Q: What surface does this 67-residue minibinder cover on its target, a Lar family restriction alleviation protein from Alphaproteobacteria?

Target: MSYPKIKPCPLCGSSEDMDVYTYDNGCRHVECTTTCGYLGPASSSILWAIRHHNSQRDKTAARHAAALATSPSPSARKDRA

Starting binder: MKLPPLSAEQKERVVDVIETLIARESGEGVDEEEMEATLASASPEILRLAQQYLPVHRENPAAILKN

Here is the predicted structure of the unmutated complex.
């Protein structure tokens, strides 16, 4: 059975340093083996660890891009409420 | 001793099915077509084992892999 390709790390962008690791508590995670420390969602299934990471990866990358684009001083302030 | 030993291949197939059932129940963000394909590719023996192991997995996710 072939596994889906693991999408790049949403924090550092590495593709080649992404792998699945199994921990003693029965959880498996996609993990970035660089220094960024990214851990994907837990699953007992290698297949689903990859699927959940791939699903989350796009949201996490978009959240990162939005955080970089968002200024600390937005023009829409609470005083309008 | 609750359930029969599984081969390494059976362990992987069983956890694939169990996690598919859990994802389907919760409506997790993976396409229903992928979930149905995973269930359809599982043999009747794997499906039965997955149903038997589901409660064990819920209590202890390590149990199947360590069986």
């Amino acid at each position: 059975m072939s596994y889906p390709k693991i999408k790049p790390c949403p924090l550092c962008g590495s593709s080649e340093d992404m792998d699945v690791y199994t921990y003693d508590n029965g959880c498996r995670h996609v993990e970035c083996t660089t220094t960024c420390g990214y851990l994907g969602p837990a699953s007992s299934s290698i297949l689903w660890a990859i699927r959940h990471h791939n699903s989350q990866r796009d949201k996490t990358a978009a959240r990162h891009a939005a955080a970089l684009a968002t200024s600390p001083s937005p023009s829409a302030r609470k005083d309008r409420a | 001793m609750k359930l029969p030993p599984l081969s390494a291949e059976q362990k992987e197939r069983v956890v694939d099915v169990i996690e598919t059932l859990i994802a389907r129940e919760s409506g997790e963000g993976v396409d229903e077509e992928e979930m149905e394909a995973t269930l359809a590719s599982a043999s009747p023996e794997i499906l039965r084992l997955a149903q038997q192991y589901l409660p064990v997995h819920r209590e202890n996710p390590a149990a199947i892999l360590k069986n």

A: It covers a target helix bearing Leu47, Trp48 and Arg51, the preceding loop at Ser44 and Ser45, and strand residues Gly26 and Arg28. Nothing here is measured: structures and outcomes alike are computed predictions.

On the binder's first helix, Glu12 pairs with Arg28, Val15 lies against the serines, and Asp16, Glu19, Thr20 and Ala23 gather around Trp48. Binder Val30 and Met35 also meet Trp48, while Glu34 and Thr38 hold Arg51.

Q: How does E34L/L65F fare?

A: It is predicted to weaken binding. On the binder's second helix, Leu34 trades a salt bridge to target Arg51 for packing against Leu47 and Arg51. On the fourth, Phe65 keeps target Gly26 and Arg28 and adds Ser44. The lost charge pair may outweigh the packing, but the swaps are not separated.

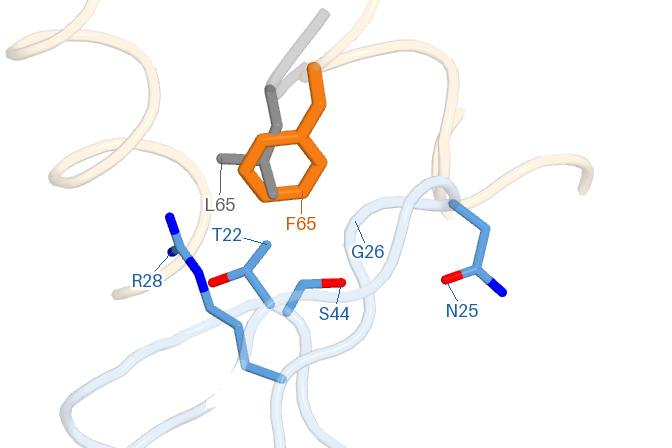
L65F near target Gly26, Arg28 and Ser44, with the old side chain gray, the new one orange and target residues blue. The close-ups each come from a single predicted structure, whose polar contacts are dashed; only those that persist from model to model count as bonds in the text.

Q: What about E19P?

A: It is expected to reduce affinity sharply. Binder Glu19 rests against target Ser45 and Trp48, whereas the variant has no reliable placement. Proline lacks a backbone amide hydrogen and probably disrupts the first helix.

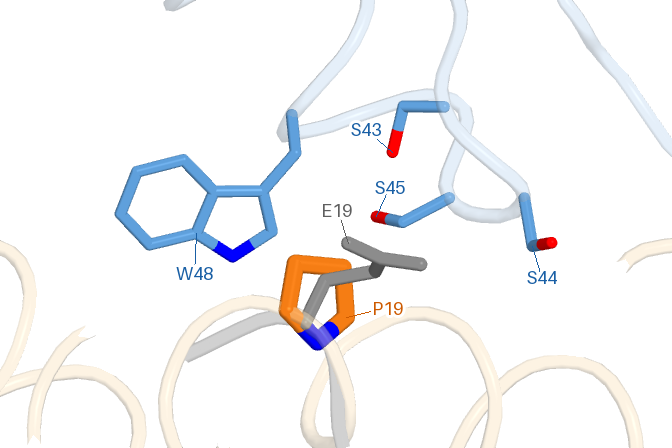
E19P overlaid on the earlier pose, beside target Ser45 and Trp48.

Q: And A23L/S26R?

A: This pair is predicted to strengthen binding and becomes the working design. Binder Ala23 meets only target Trp48, while the longer leucine also reaches His52. Neither residue at binder position 26 has a lasting contact, so leucine is the likelier contributor, though that is an inference. Elsewhere, binder Glu19, Glu34 and Ala62 gain contacts with target Ser44, Arg51 and Asn25, respectively.

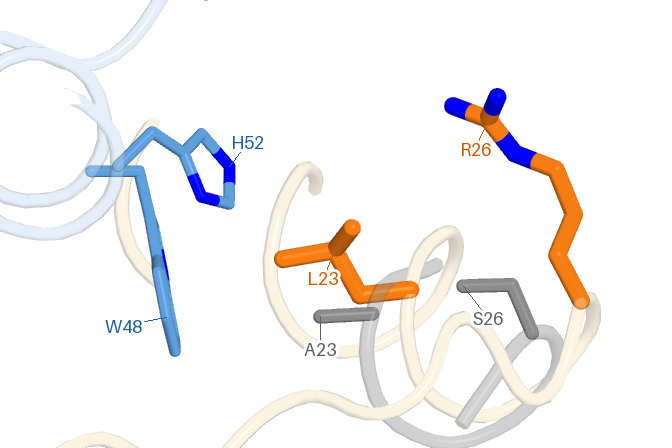
A23L/S26R with target Trp48 and His52.

Q: What does T20W do?

A: It is predicted to be harmful. Binder Thr20 both touches and hydrogen-bonds to target Trp48; tryptophan lies against Trp48 and Arg51 without that bond. The binder shifts, perhaps to fit the ring. Its Asp16 and Glu19 find new hydrogen bonds, but Glu12 loses its salt bridge and Val15 leaves the target serines.

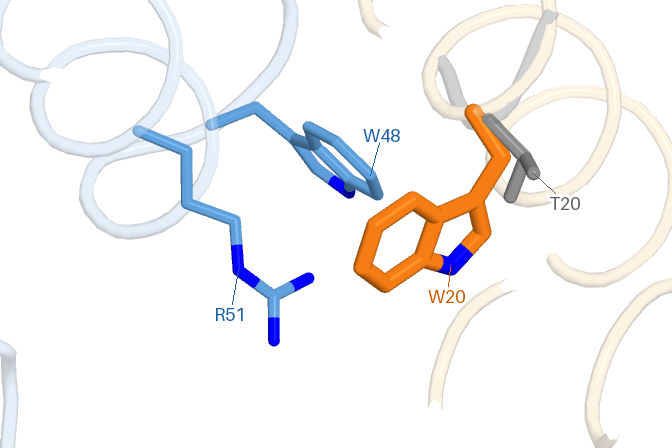
T20W near target Trp48 and Arg51, with the old binder overlaid on the new pose.

Q: How about E12R/D16L?

A: The variant is far inferior by the score, and cannot be docked with confidence. Binder Arg12 would put a positive charge near target Arg28, and Leu16 cannot reproduce aspartate's hydrogen bond to target Ser45. Either could be responsible.

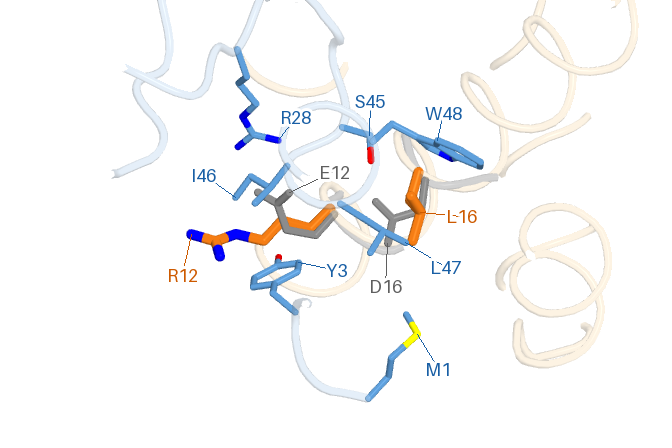
E12R/D16L overlaid on the earlier pose, near target Arg28, Ser45, Leu47 and Trp48.

Q: What comes of K66R?

A: It is expected to enhance affinity and joins the working design. Lys66, on the binder's fourth helix, only grazes target Asp24, whereas arginine hydrogen-bonds to that loop residue's backbone. Its broad guanidinium group probably places a donor more favorably.

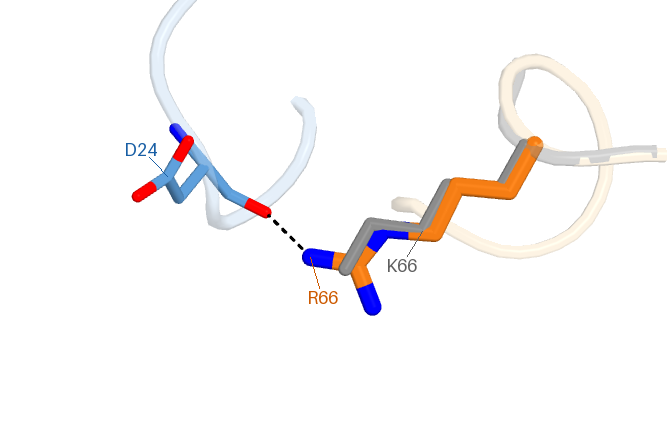
K66R beside target Asp24.

Q: And L65F/R66A?

A: Together they are predicted to weaken binding. Binder Leu65 now touches only target Arg28, and phenylalanine adds Gly26, but Ala66 gives up the bond to target Asp24. That loss is a plausible cause, although Phe65 may share the blame.

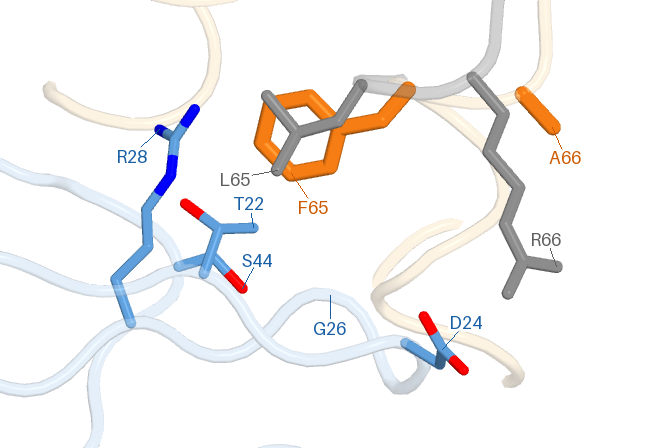
L65F/R66A with target Asp24, Gly26 and Arg28.

Q: What happens with Q52L?

A: It is predicted to be harmless but brings no gain, so it is not kept. Neither side chain at this position on the binder's third helix consistently reaches the target.

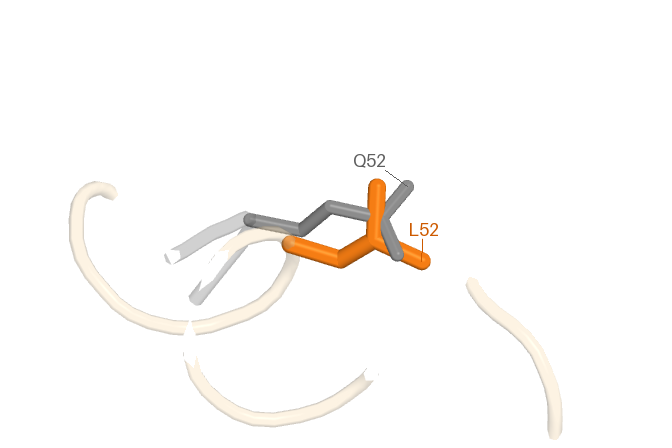
Q52L, with no target residue near enough to draw.

Q: How does M1P/V15L compare?

A: It is superior by the score, and both swaps enter the working design. Binder Leu15 covers target Ser44 and Ser45 as valine does, perhaps more snugly, while binder position 1 has no stable contact either way. Binder Arg13 also begins to touch target Met1 and hydrogen-bond to Tyr3. Neither swap can be credited alone.

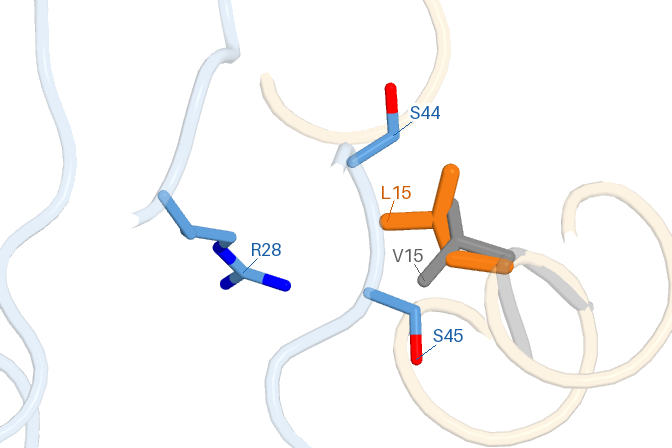
V15L with target Arg28, Ser44 and Ser45.

Q: What about T20Y/T38Q?

A: This pair is expected to reduce affinity. Binder Gln38 preserves threonine's hydrogen bond to target Arg51, while Tyr20 keeps the packing against target Trp48 but loses the bond to it. The resemblance to T20W suggests position 20 as the cause.

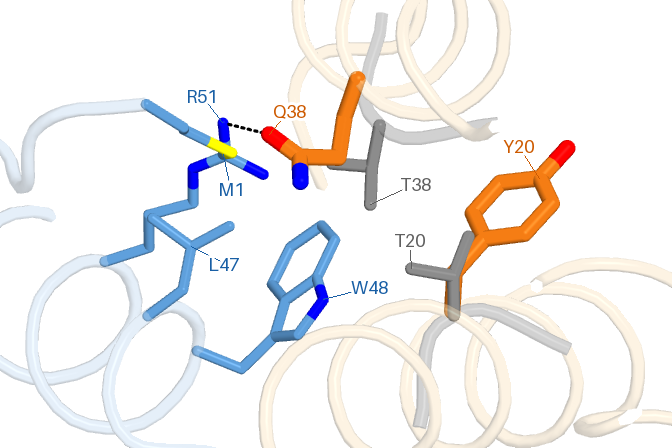
T20Y/T38Q near target Leu47, Trp48 and Arg51.

Q: And D16H?

A: It is predicted to weaken binding greatly. Binder Asp16 hydrogen-bonds to target Ser45, rests against Leu47 and makes a backbone hydrogen bond to Trp48. With histidine, no dependable complex emerges. The ring probably fits poorly where a compact carboxylate sits at the start of the target helix.

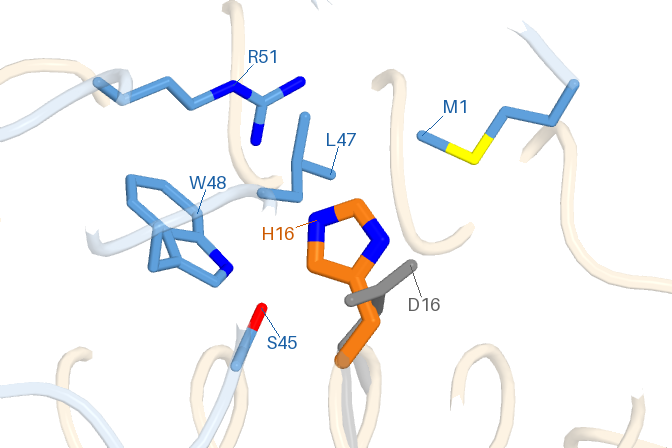
D16H overlaid on the earlier pose, by target Ser45, Leu47 and Trp48.

Q: What does D16P give?

A: It is predicted to be very harmful, again leaving the binder's placement uncertain. Proline removes the side chain that bonds to target Ser45 and may also distort the binder helix.

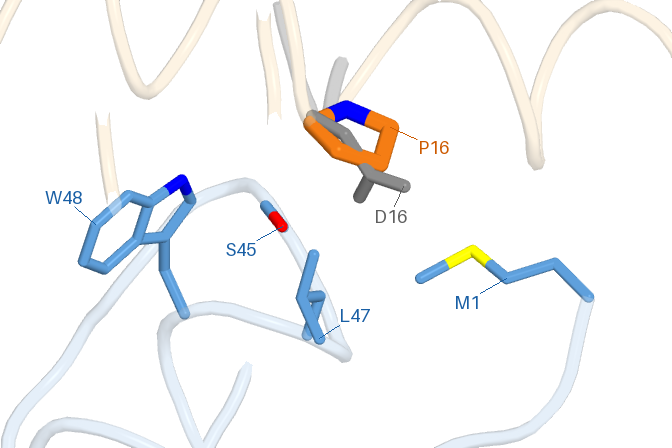
D16P superimposed on the earlier pose, with target Ser45, Leu47 and Trp48.

Q: How does E12N/E19F do?

A: By the score it is far inferior. Binder Asn12 replaces the salt bridge to target Arg28 with a hydrogen bond and touches Ile46. Binder Phe19 keeps target Ser45 and Trp48 and adds Ser43. Other contacts rearrange: binder Asp16 gains bonds to target Tyr3 and Leu47 but loses its backbone bond to Trp48. The new contacts apparently cannot make up for removing two acidic side chains.

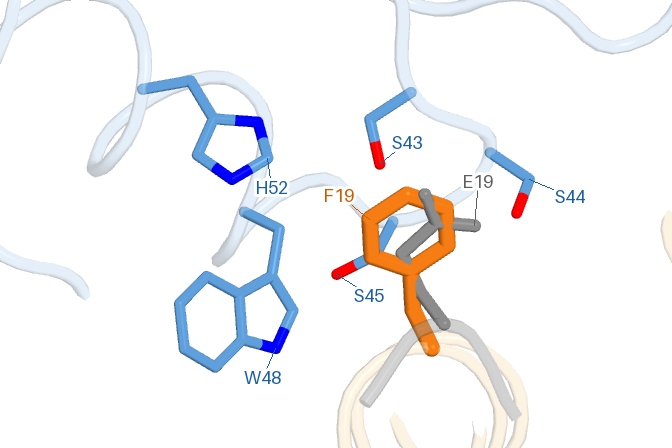
E19F among target Ser43, Ser45 and Trp48.

Q: And D16N/P61N?

A: It is expected to reduce affinity greatly, and no trustworthy pose results. Pro61, in a binder loop, only brushes target Asn25, Gly26 and Ser44, but may stiffen that loop. Binder Asn16 keeps aspartate's size without its charge. Either swap could matter.

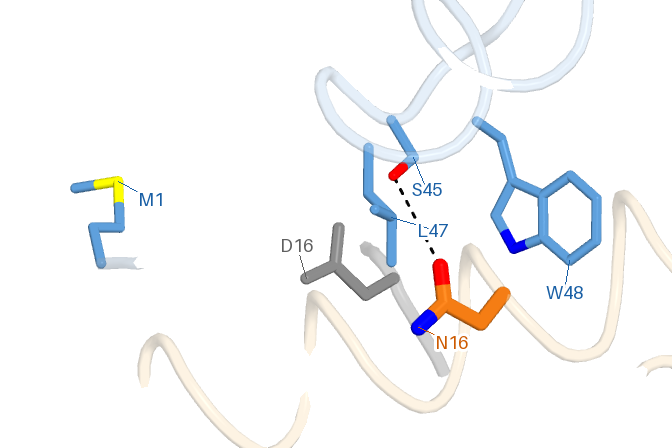
D16N with target Ser45, Leu47 and Trp48.

Q: What follows from T20F/M35I?

A: The pair is predicted to be strongly harmful. Binder Phe20 touches target Trp48 without threonine's hydrogen bond, and Ile35 loses methionine's contact with that ring. The binder moves, gaining hydrogen bonds through Asp16 and Glu19 but losing the Glu12 salt bridge and the Arg13 contacts. Extra bulk at 20 and shorter reach at 35 may both contribute.

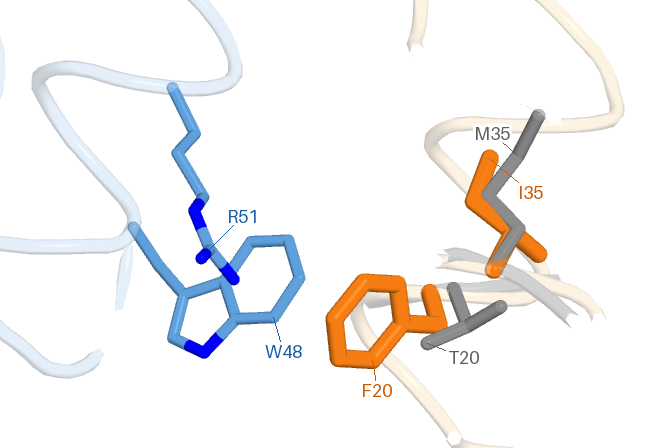
T20F/M35I near target Trp48 and Arg51, with the old binder overlaid on the new pose.

Q: What about L65E?

A: Predicted binding is about unchanged, and the working design keeps leucine. Binder Glu65 lies against target Thr22 instead of Arg28, forming no salt bridge, and binder Leu15 loses target Ser44. Leucine's contact with Arg28 thus seems dispensable.

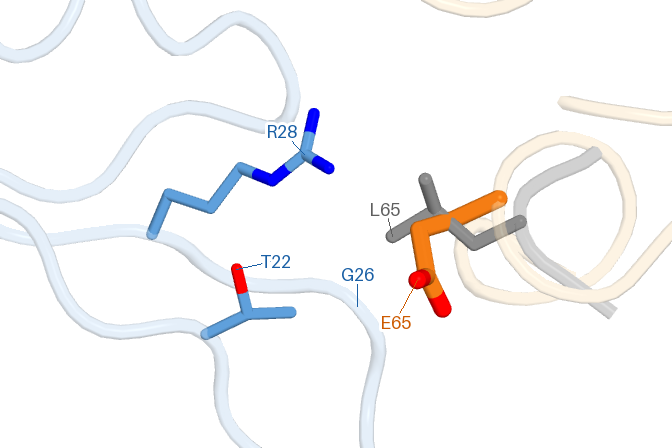
L65E beside target Thr22, Gly26 and Arg28.

Q: How does D16N/M35F turn out?

A: It is predicted to weaken binding markedly. Binder Asn16 retains aspartate's contacts, and Phe35 still meets target Trp48. Binder Arg13 loses its bond to target Tyr3, while Glu19 gains one to target Ser43. These contacts hardly explain so large a drop; the missing charge might.

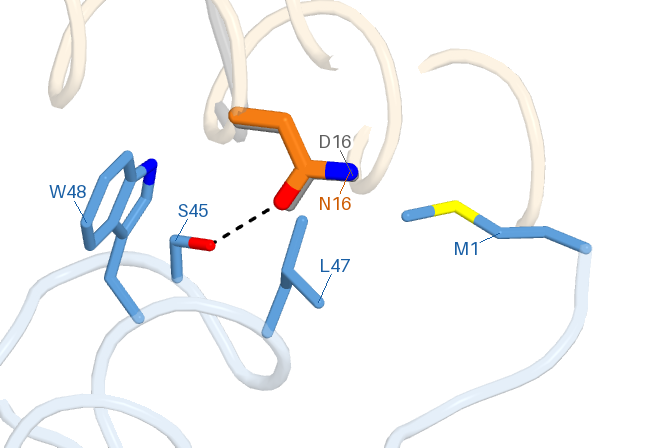
D16N near target Met1, Ser45, Leu47 and Trp48.

Q: And L15R/D16N?

A: This variant is far inferior by the score. Binder Arg15 hydrogen-bonds to the backbone of target Ser44, but gives up leucine's contact with Ser45 and brings positive charge close to Arg28. Binder Asn16 again keeps its contacts. Although binder Glu12 gains target Ile46, the links to target Tyr3 and Asp24 and the Leu65 contact disappear. Repulsion and the lost carboxylate are both plausible causes.

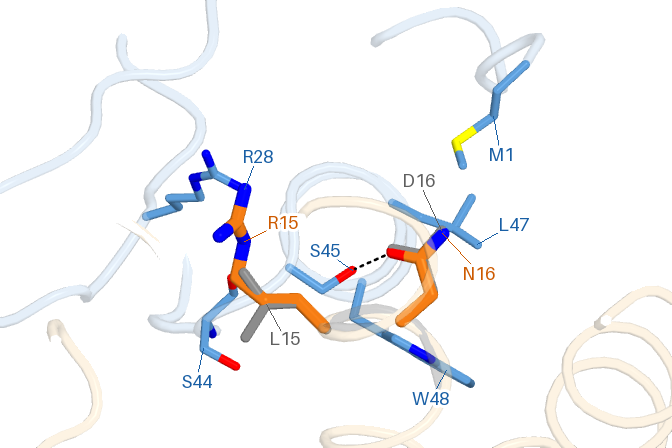
L15R/D16N with target Arg28, Ser44, Ser45 and Trp48.

Q: Which design is best overall?

A: The one carrying M1P/V15L/A23L/S26R/K66R. It is far superior to the start by the score, and its interface is predicted with confidence.

Final binder: PKLPPLSAEQKERVLDVIETLILRERGEGVDEEEMEATLASASPEILRLAQQYLPVHRENPAAILRN

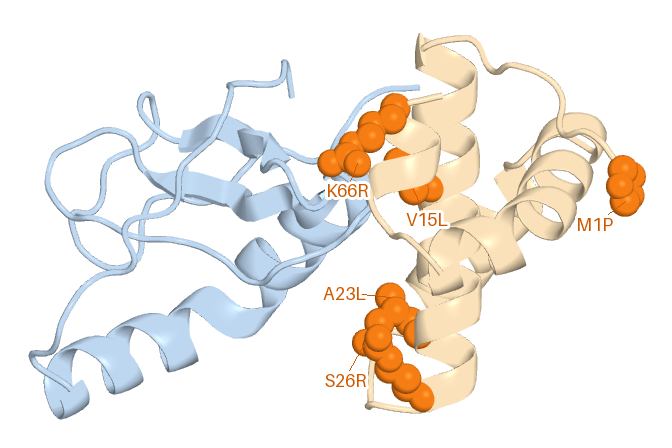
The final complex, with the target pale blue, the binder pale orange and side chains that differ from the start as orange spheres.

Q: What does this target want from a binder?

A: The predictions favor acidic residues along the binder's first helix: Glu12 opposite target Arg28, Glu19 against Ser45 and Trp48, and especially Asp16 bonded to Ser45. Every variant replacing Asp16 fares far worse, even with asparagine, although that swap never appears alone.

Around target Trp48, they favor a small hydrogen-bonding Thr20 and nonpolar Leu23, Val30 and Met35 on the binder, with Glu34 and Thr38 holding target Arg51. Binder Leu15 covers the target's serine loop, while Arg13 and Arg66 supply hydrogen bonds to target Tyr3 and Asp24. Binder positions 52 and 65 appear more tolerant.

They disfavor proline at binder positions 16 and 19, aromatic rings at 20 and, judging from paired swaps, positive charge facing target Arg28 or trading a salt bridge for extra packing.